# Substitutions in a nanobody directed at 8-oxo-dGTP diphosphatase

The target was a bacterial 8-oxo-dGTP diphosphatase: MQKQQVDVVAGVICKEDKILICRRKAGKQQAGLWEFPGGKIEKGESHQEALKREIQEELQINILPQEYITKVVHEYAHAVIVLWVYKAAYLEGSITPTDHDKTLWISAEELNKFELAPADQPVVPFLI

The starting nanobody, numbered sequentially rather than by an antibody scheme: QVKLEESGGGLVQAGGSLRLSCAASERTLSSYPMAWFRQAPGAEREFVAVISGSGLTTYYADSVKGRFTISRDNAKVTVYLQMNNLKREDTAVYFCAVRLRPIGSSGLFYYDYWGQGTQVTVSS

All structures and binding effects were predicted from computer models of the interface, and none was measured.

## G53→W, L56→G and F109→K

The first candidate combined G53→W and L56→G in CDR2 with F109→K in CDR3, and was a poorer predicted binder than the starting nanobody, which remained the template.

Nanobody F109 had rested against target E67, I69 and K87, whereas the lysine found no lasting partner. In CDR2, where neither original residue had a steady contact, W53 packed against and hydrogen-bonded to target E109, and G56 grazed target E109 and N112. The nanobody also shifted, gaining some contacts but losing those of its T58 and Y59 with target N112, and of Y59 with target L111. Removing the phenylalanine ring may have outweighed the gains, although the substitutions were not separated here.

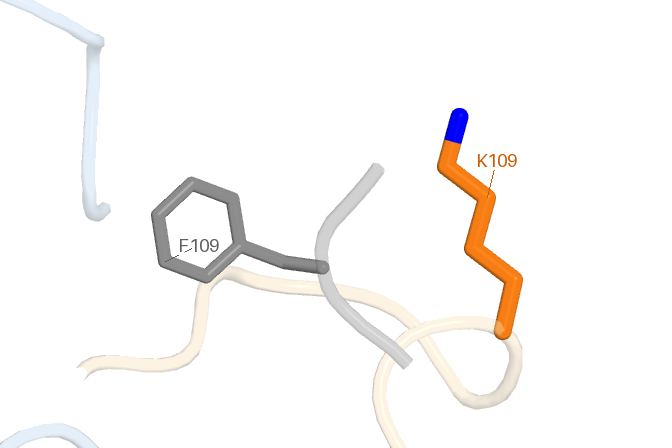
F109→K, with the old nanobody overlaid on the new pose and no target residue near enough to draw; close-ups show old side chains in gray, new ones in orange and target residues in blue. Only one of the repeated predictions is pictured each time, with dashes for its possible hydrogen bonds; the text follows the consensus of the predictions, so the two can differ.

## T58→I

The CDR2 substitution T58→I was expected to reduce affinity. Threonine and isoleucine both hydrogen-bonded to target N112 through the backbone, so the contacts did not explain the decline. The template kept T58.

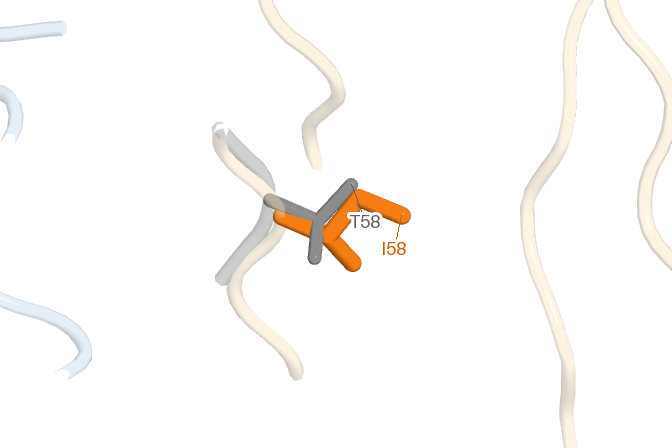
T58→I, with no target residue close enough to be shown.

## P33→A, Y59→T and R99→Y

With P33→A in CDR1, Y59→T in CDR2 and R99→Y in CDR3, the candidate was far inferior by the score and was discarded.

In the template, P33 lay against I128, the target's last residue, and nanobody Y59 covered target L111, N112, Q121 and V124. Nanobody R99 hydrogen-bonded to the backbone of target P125 and I128 while leaning on F126. The candidate could not be placed reliably, so its new contacts were unknown. Smaller side chains at 33 and 59 probably removed packing, and tyrosine lacks arginine's array of hydrogen-bond donors, but the share of each was unclear.

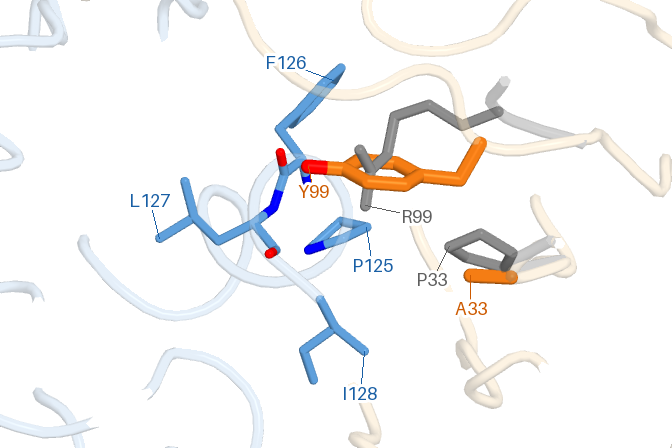
R99→Y and P33→A overlaid on the earlier pose, beside target P125, F126, L127 and I128.

## Y59→M

Made alone, Y59→M in CDR2 gave a far poorer predicted binder. The tyrosine had bridged two helical stretches of the target, touching L111 and N112 in one and Q121 and V124 in the other. With methionine, no dependable binding arrangement emerged. Methionine is hydrophobic but narrow and flexible, which suggested that this partly polar patch needed the broad, rigid ring. Y59 was retained.

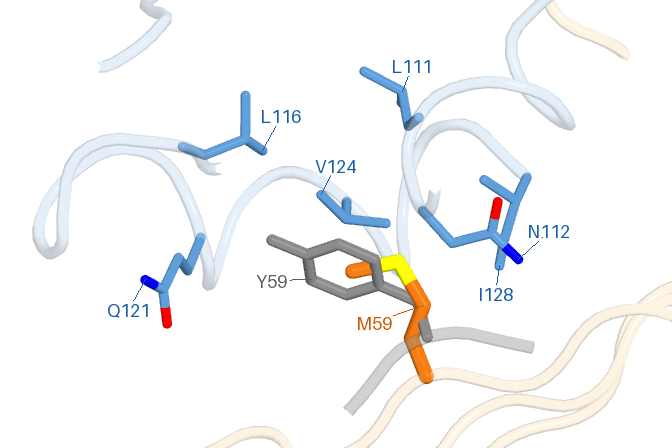
Y59→M among target L111, N112, L116, Q121, V124 and I128.

## P33→I, S52→V and F109→D

Together, P33→I in CDR1, S52→V in CDR2 and F109→D in CDR3 were expected to reduce affinity greatly, and none was kept.

Nanobody P33 had packed against target I128, which S52 only brushed. The candidate's position on the target was too uncertain to assign new contacts. Aspartate at 109 would have removed the ring covering target I69 and brought a negative charge near target E67. This was a plausible cause, though crowding of target I128 by the new branched side chains could also have contributed.

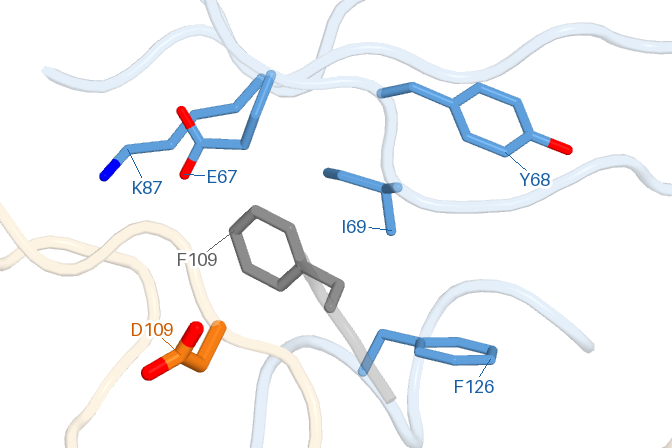
F109→D with target E67, Y68, I69, K87 and F126.

## P33→T, G55→P and D112→T

The candidate carrying P33→T in CDR1, G55→P in CDR2 and D112→T in CDR3 was a better predicted binder and became the template.

T33 preserved the proline's packing against target I128 and added a hydrogen bond to that residue's backbone. Threonine suits this dual role because it carries both a methyl and a hydroxyl group. Nanobody P55 met target E109, where glycine had made no steady contact, and may also have stiffened the loop. Nanobody position 112 had no lasting target contact before or after. A backbone hydrogen bond from nanobody I103 to target K87 was lost. The new contacts probably more than compensated, but no single substitution could be credited.

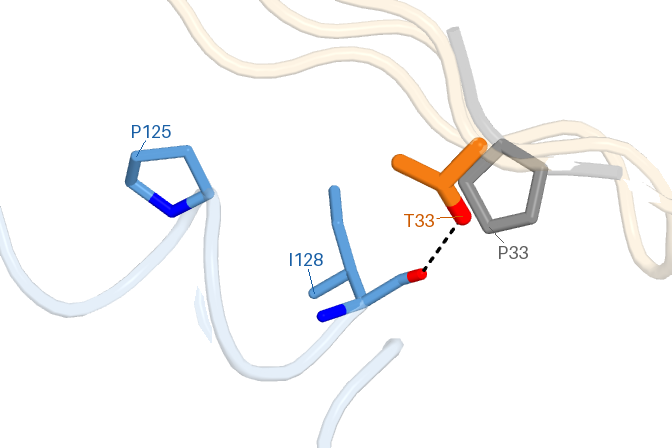
P33→T next to target P125 and I128.

## R99→T

On the new template, R99→T in CDR3 was expected to yield a much weaker binder. Arginine had reached the backbone of target P125 and I128 and lain against F126, and without it the model gave no trustworthy complex. Threonine was probably too short to span that distance. The result suggested that losing R99 had also harmed the earlier candidate containing R99→Y. The arginine stayed.

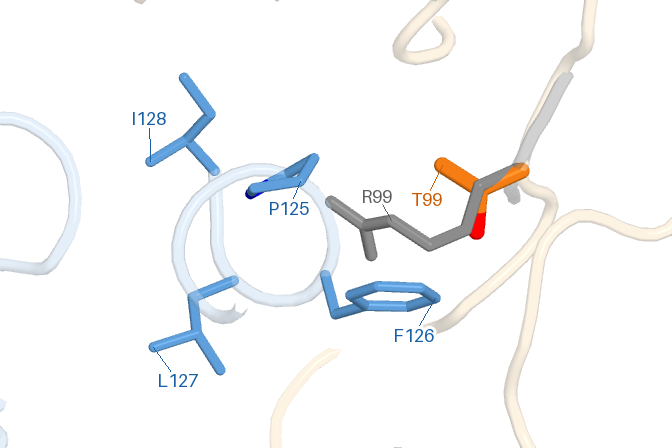
R99→T superimposed on the earlier pose, with target P125, F126, L127 and I128.

## S105→Y

Elsewhere in CDR3, S105→Y was expected to enhance affinity, and it was carried forward into the template.

Serine had only skimmed target E67 and K87. Tyrosine packed against target C14, D17, I19, K87 and A108, made a backbone hydrogen bond to K87, and hydrogen-bonded to the backbone of A108. Its ring apparently filled a surface that serine could not reach, while its hydroxyl offered a polar anchor. Because this substitution was made alone, the gain could be assigned to it.

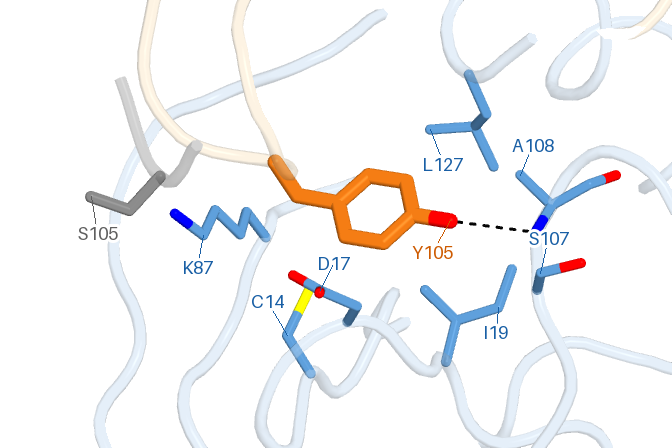
S105→Y, with the old nanobody overlaid on the new pose, among target C14, D17, I19, K87, S107, A108 and L127.

## T57→F

The CDR2 substitution T57→F made the candidate far inferior by the score. Phenylalanine touched target E109, as threonine had, but its neighbours lost contacts: nanobody P55 no longer met target E109, and nanobody T58 lost its backbone hydrogen bond to target N112. The bulky ring seemed to have pushed this part of CDR2 away from the helix. The template was unchanged.

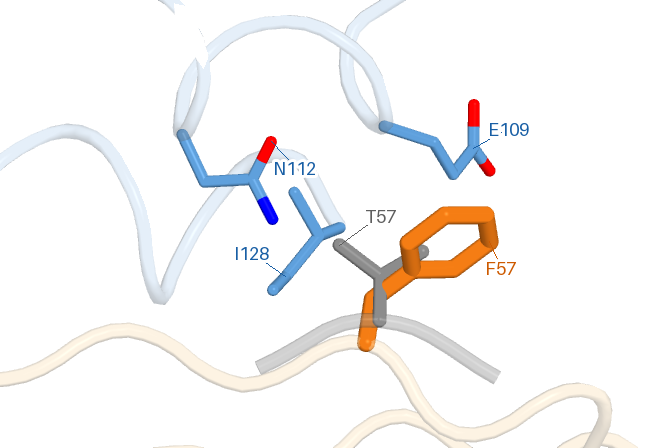
T57→F near target E109, N112 and I128.

## V50→I, T58→Y and R101→K

Combining V50→I and T58→Y in CDR2 with R101→K in CDR3 produced a much poorer predicted binder, which was set aside.

In the template, V50 sat against target P125 and I128, and nanobody T58 bonded to target N112. Nanobody R101 by now formed a salt bridge with target E109 and touched I128. No convincing placement was found for the candidate. Larger residues at 50 and 58 may have fitted badly, and lysine keeps arginine's charge without its reach or geometry, but these possibilities could not be distinguished.

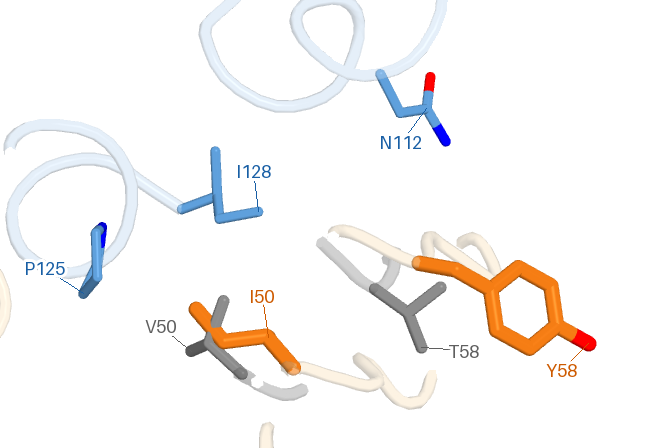
V50→I and T58→Y with target N112, P125 and I128.

## Y111→V

In CDR3, Y111→V was expected to reduce affinity sharply and was not adopted. The tyrosine had lain across target P125 and F126 and hydrogen-bonded to the P125 backbone, whereas the valine candidate had no well-defined binding mode. Having neither a ring nor a hydroxyl, valine probably lost both the packing and the bond.

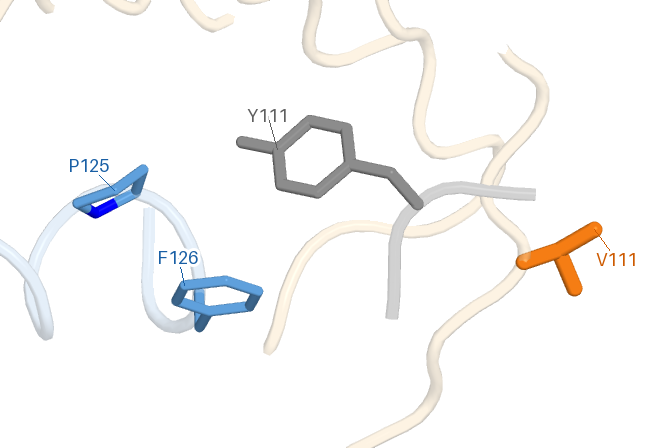
Y111→V overlaid on the earlier pose, beside target P125 and F126.

## F109→K

When F109→K was made by itself in CDR3, the candidate was expected to be a far weaker binder. The phenylalanine in this template contacted target E67, I69, K87 and L127, and with lysine the nanobody could not be positioned with confidence. Although lysine might have paired with target E67, it would also have placed a positive charge near K87 and the nonpolar I69 and L127. Taken with the earlier aspartate candidate, this suggested that the patch preferred a hydrophobic ring to either charge. F109 was kept.

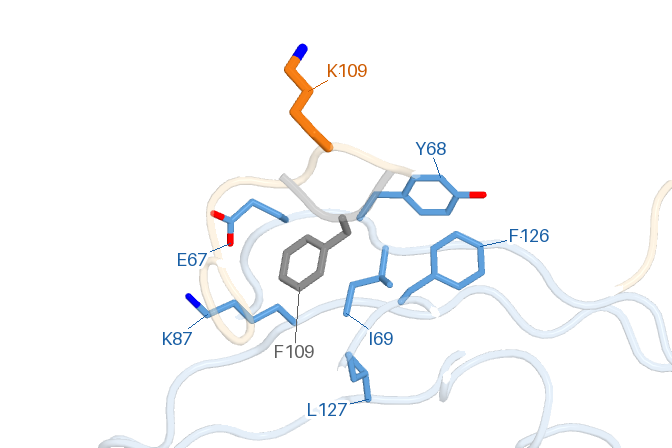
F109→K superimposed on the earlier pose, with target E67, Y68, I69, K87, F126 and L127.

## P55→E, T58→K and F109→K

Joining P55→E and T58→K in CDR2 to F109→K gave a candidate greatly inferior to the template by the score, and it was dropped.

Nanobody P55 and T58 had contacted target E109 and N112, respectively, but the new complex was too uncertain to interpret. Glutamate at 55 might have been repelled by target E109. However, F109→K alone had already caused a large loss, so little could be learned about its companions.

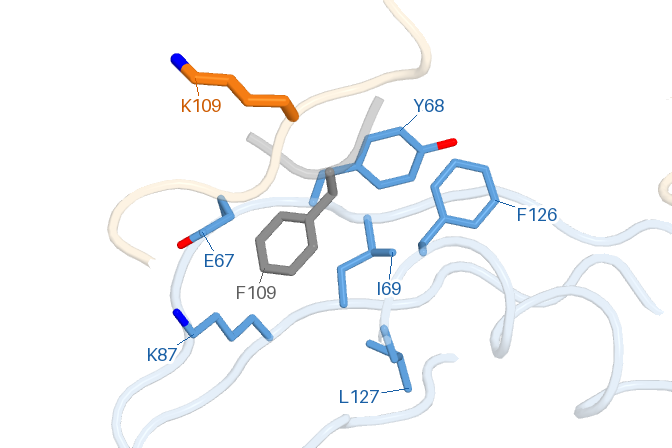
F109→K facing target E67, Y68, I69, K87, F126 and L127.

## P55→R, R99→W and Y105→M

The candidate with P55→R in CDR2 and R99→W and Y105→M in CDR3 was a far poorer predicted binder, so the template stood.

R55 still touched target E109. Nanobody W99 packed against target P125 and F126 but lacked arginine's hydrogen bonds to the target backbone, and nanobody M105 kept none of the tyrosine's contacts. The nanobody moved, with its T33 trading target I128 for P125 and its F109 leaving target E67 and I69. Framework residues F37 and E44 picked up target P122 and V73, respectively, which apparently did not make up for the lost anchors.

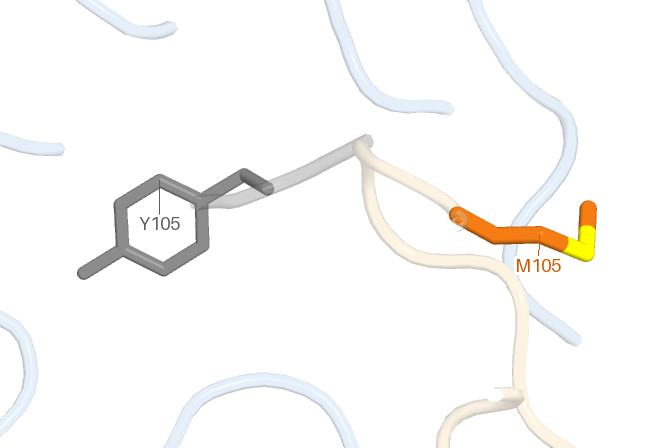
Y105→M, with the old nanobody overlaid on the new pose and no target residue within drawing range.

## S106→R

The CDR3 substitution S106→R was expected to leave affinity about the same. Serine had made only glancing contact with target K87, and arginine made no persistent contact. The position probably tolerated a large, charged residue because it lay at the edge of the interface. The template kept S106.

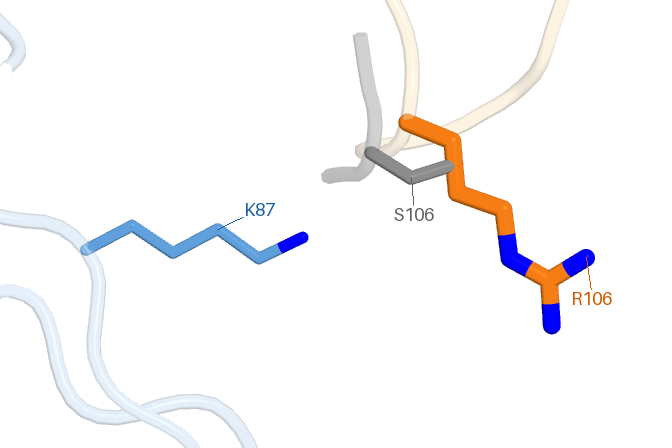
S106→R near target K87.

## The final design

The best design carried P33→T, G55→P, S105→Y and D112→T: QVKLEESGGGLVQAGGSLRLSCAASERTLSSYTMAWFRQAPGAEREFVAVISGSPLTTYYADSVKGRFTISRDNAKVTVYLQMNNLKREDTAVYFCAVRLRPIGYSGLFYYTYWGQGTQVTVSS

It was a far better predicted binder than the starting nanobody, although confidence in its modelled interface was only moderate.

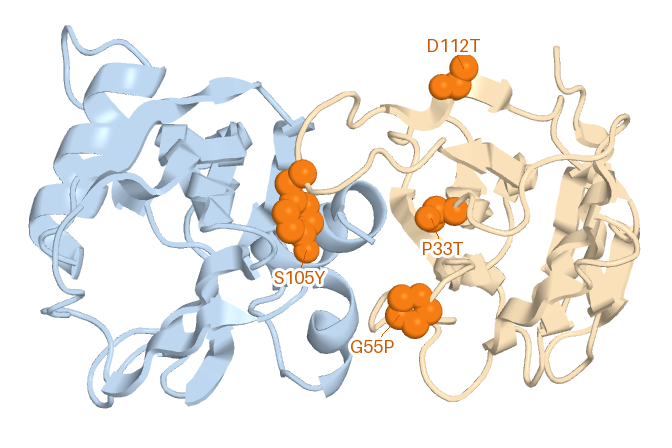
The whole final complex, with the target in pale blue, the nanobody in pale orange and the side chains that differ from the start as orange spheres.

## What the target wanted from a binder

The predictions favored a binder that enclosed the target's C-terminal residues, P125 to I128, and hydrogen-bonded to their backbone. On the nanobody, this called for a long hydrogen-bond donor at R99, a hydroxyl-bearing ring at Y111 and probably a small polar side chain at T33, supported by nonpolar packing from F47 and V50.

Around that centre, the predictions favored aromatic side chains on the nanobody: Y59 across the target helices, F109 over target I69 and L127, and Y105 on the patch around target I19 and A108. Beside target E109 and N112, the best design used compact CDR2 residues at 55, 57 and 58, along with a salt bridge from its R101 to target E109.

The predictions argued against a charge at nanobody position 109, a bulky ring at 57, isoleucine at 58, and replacement of R99 or any of the interface tyrosines.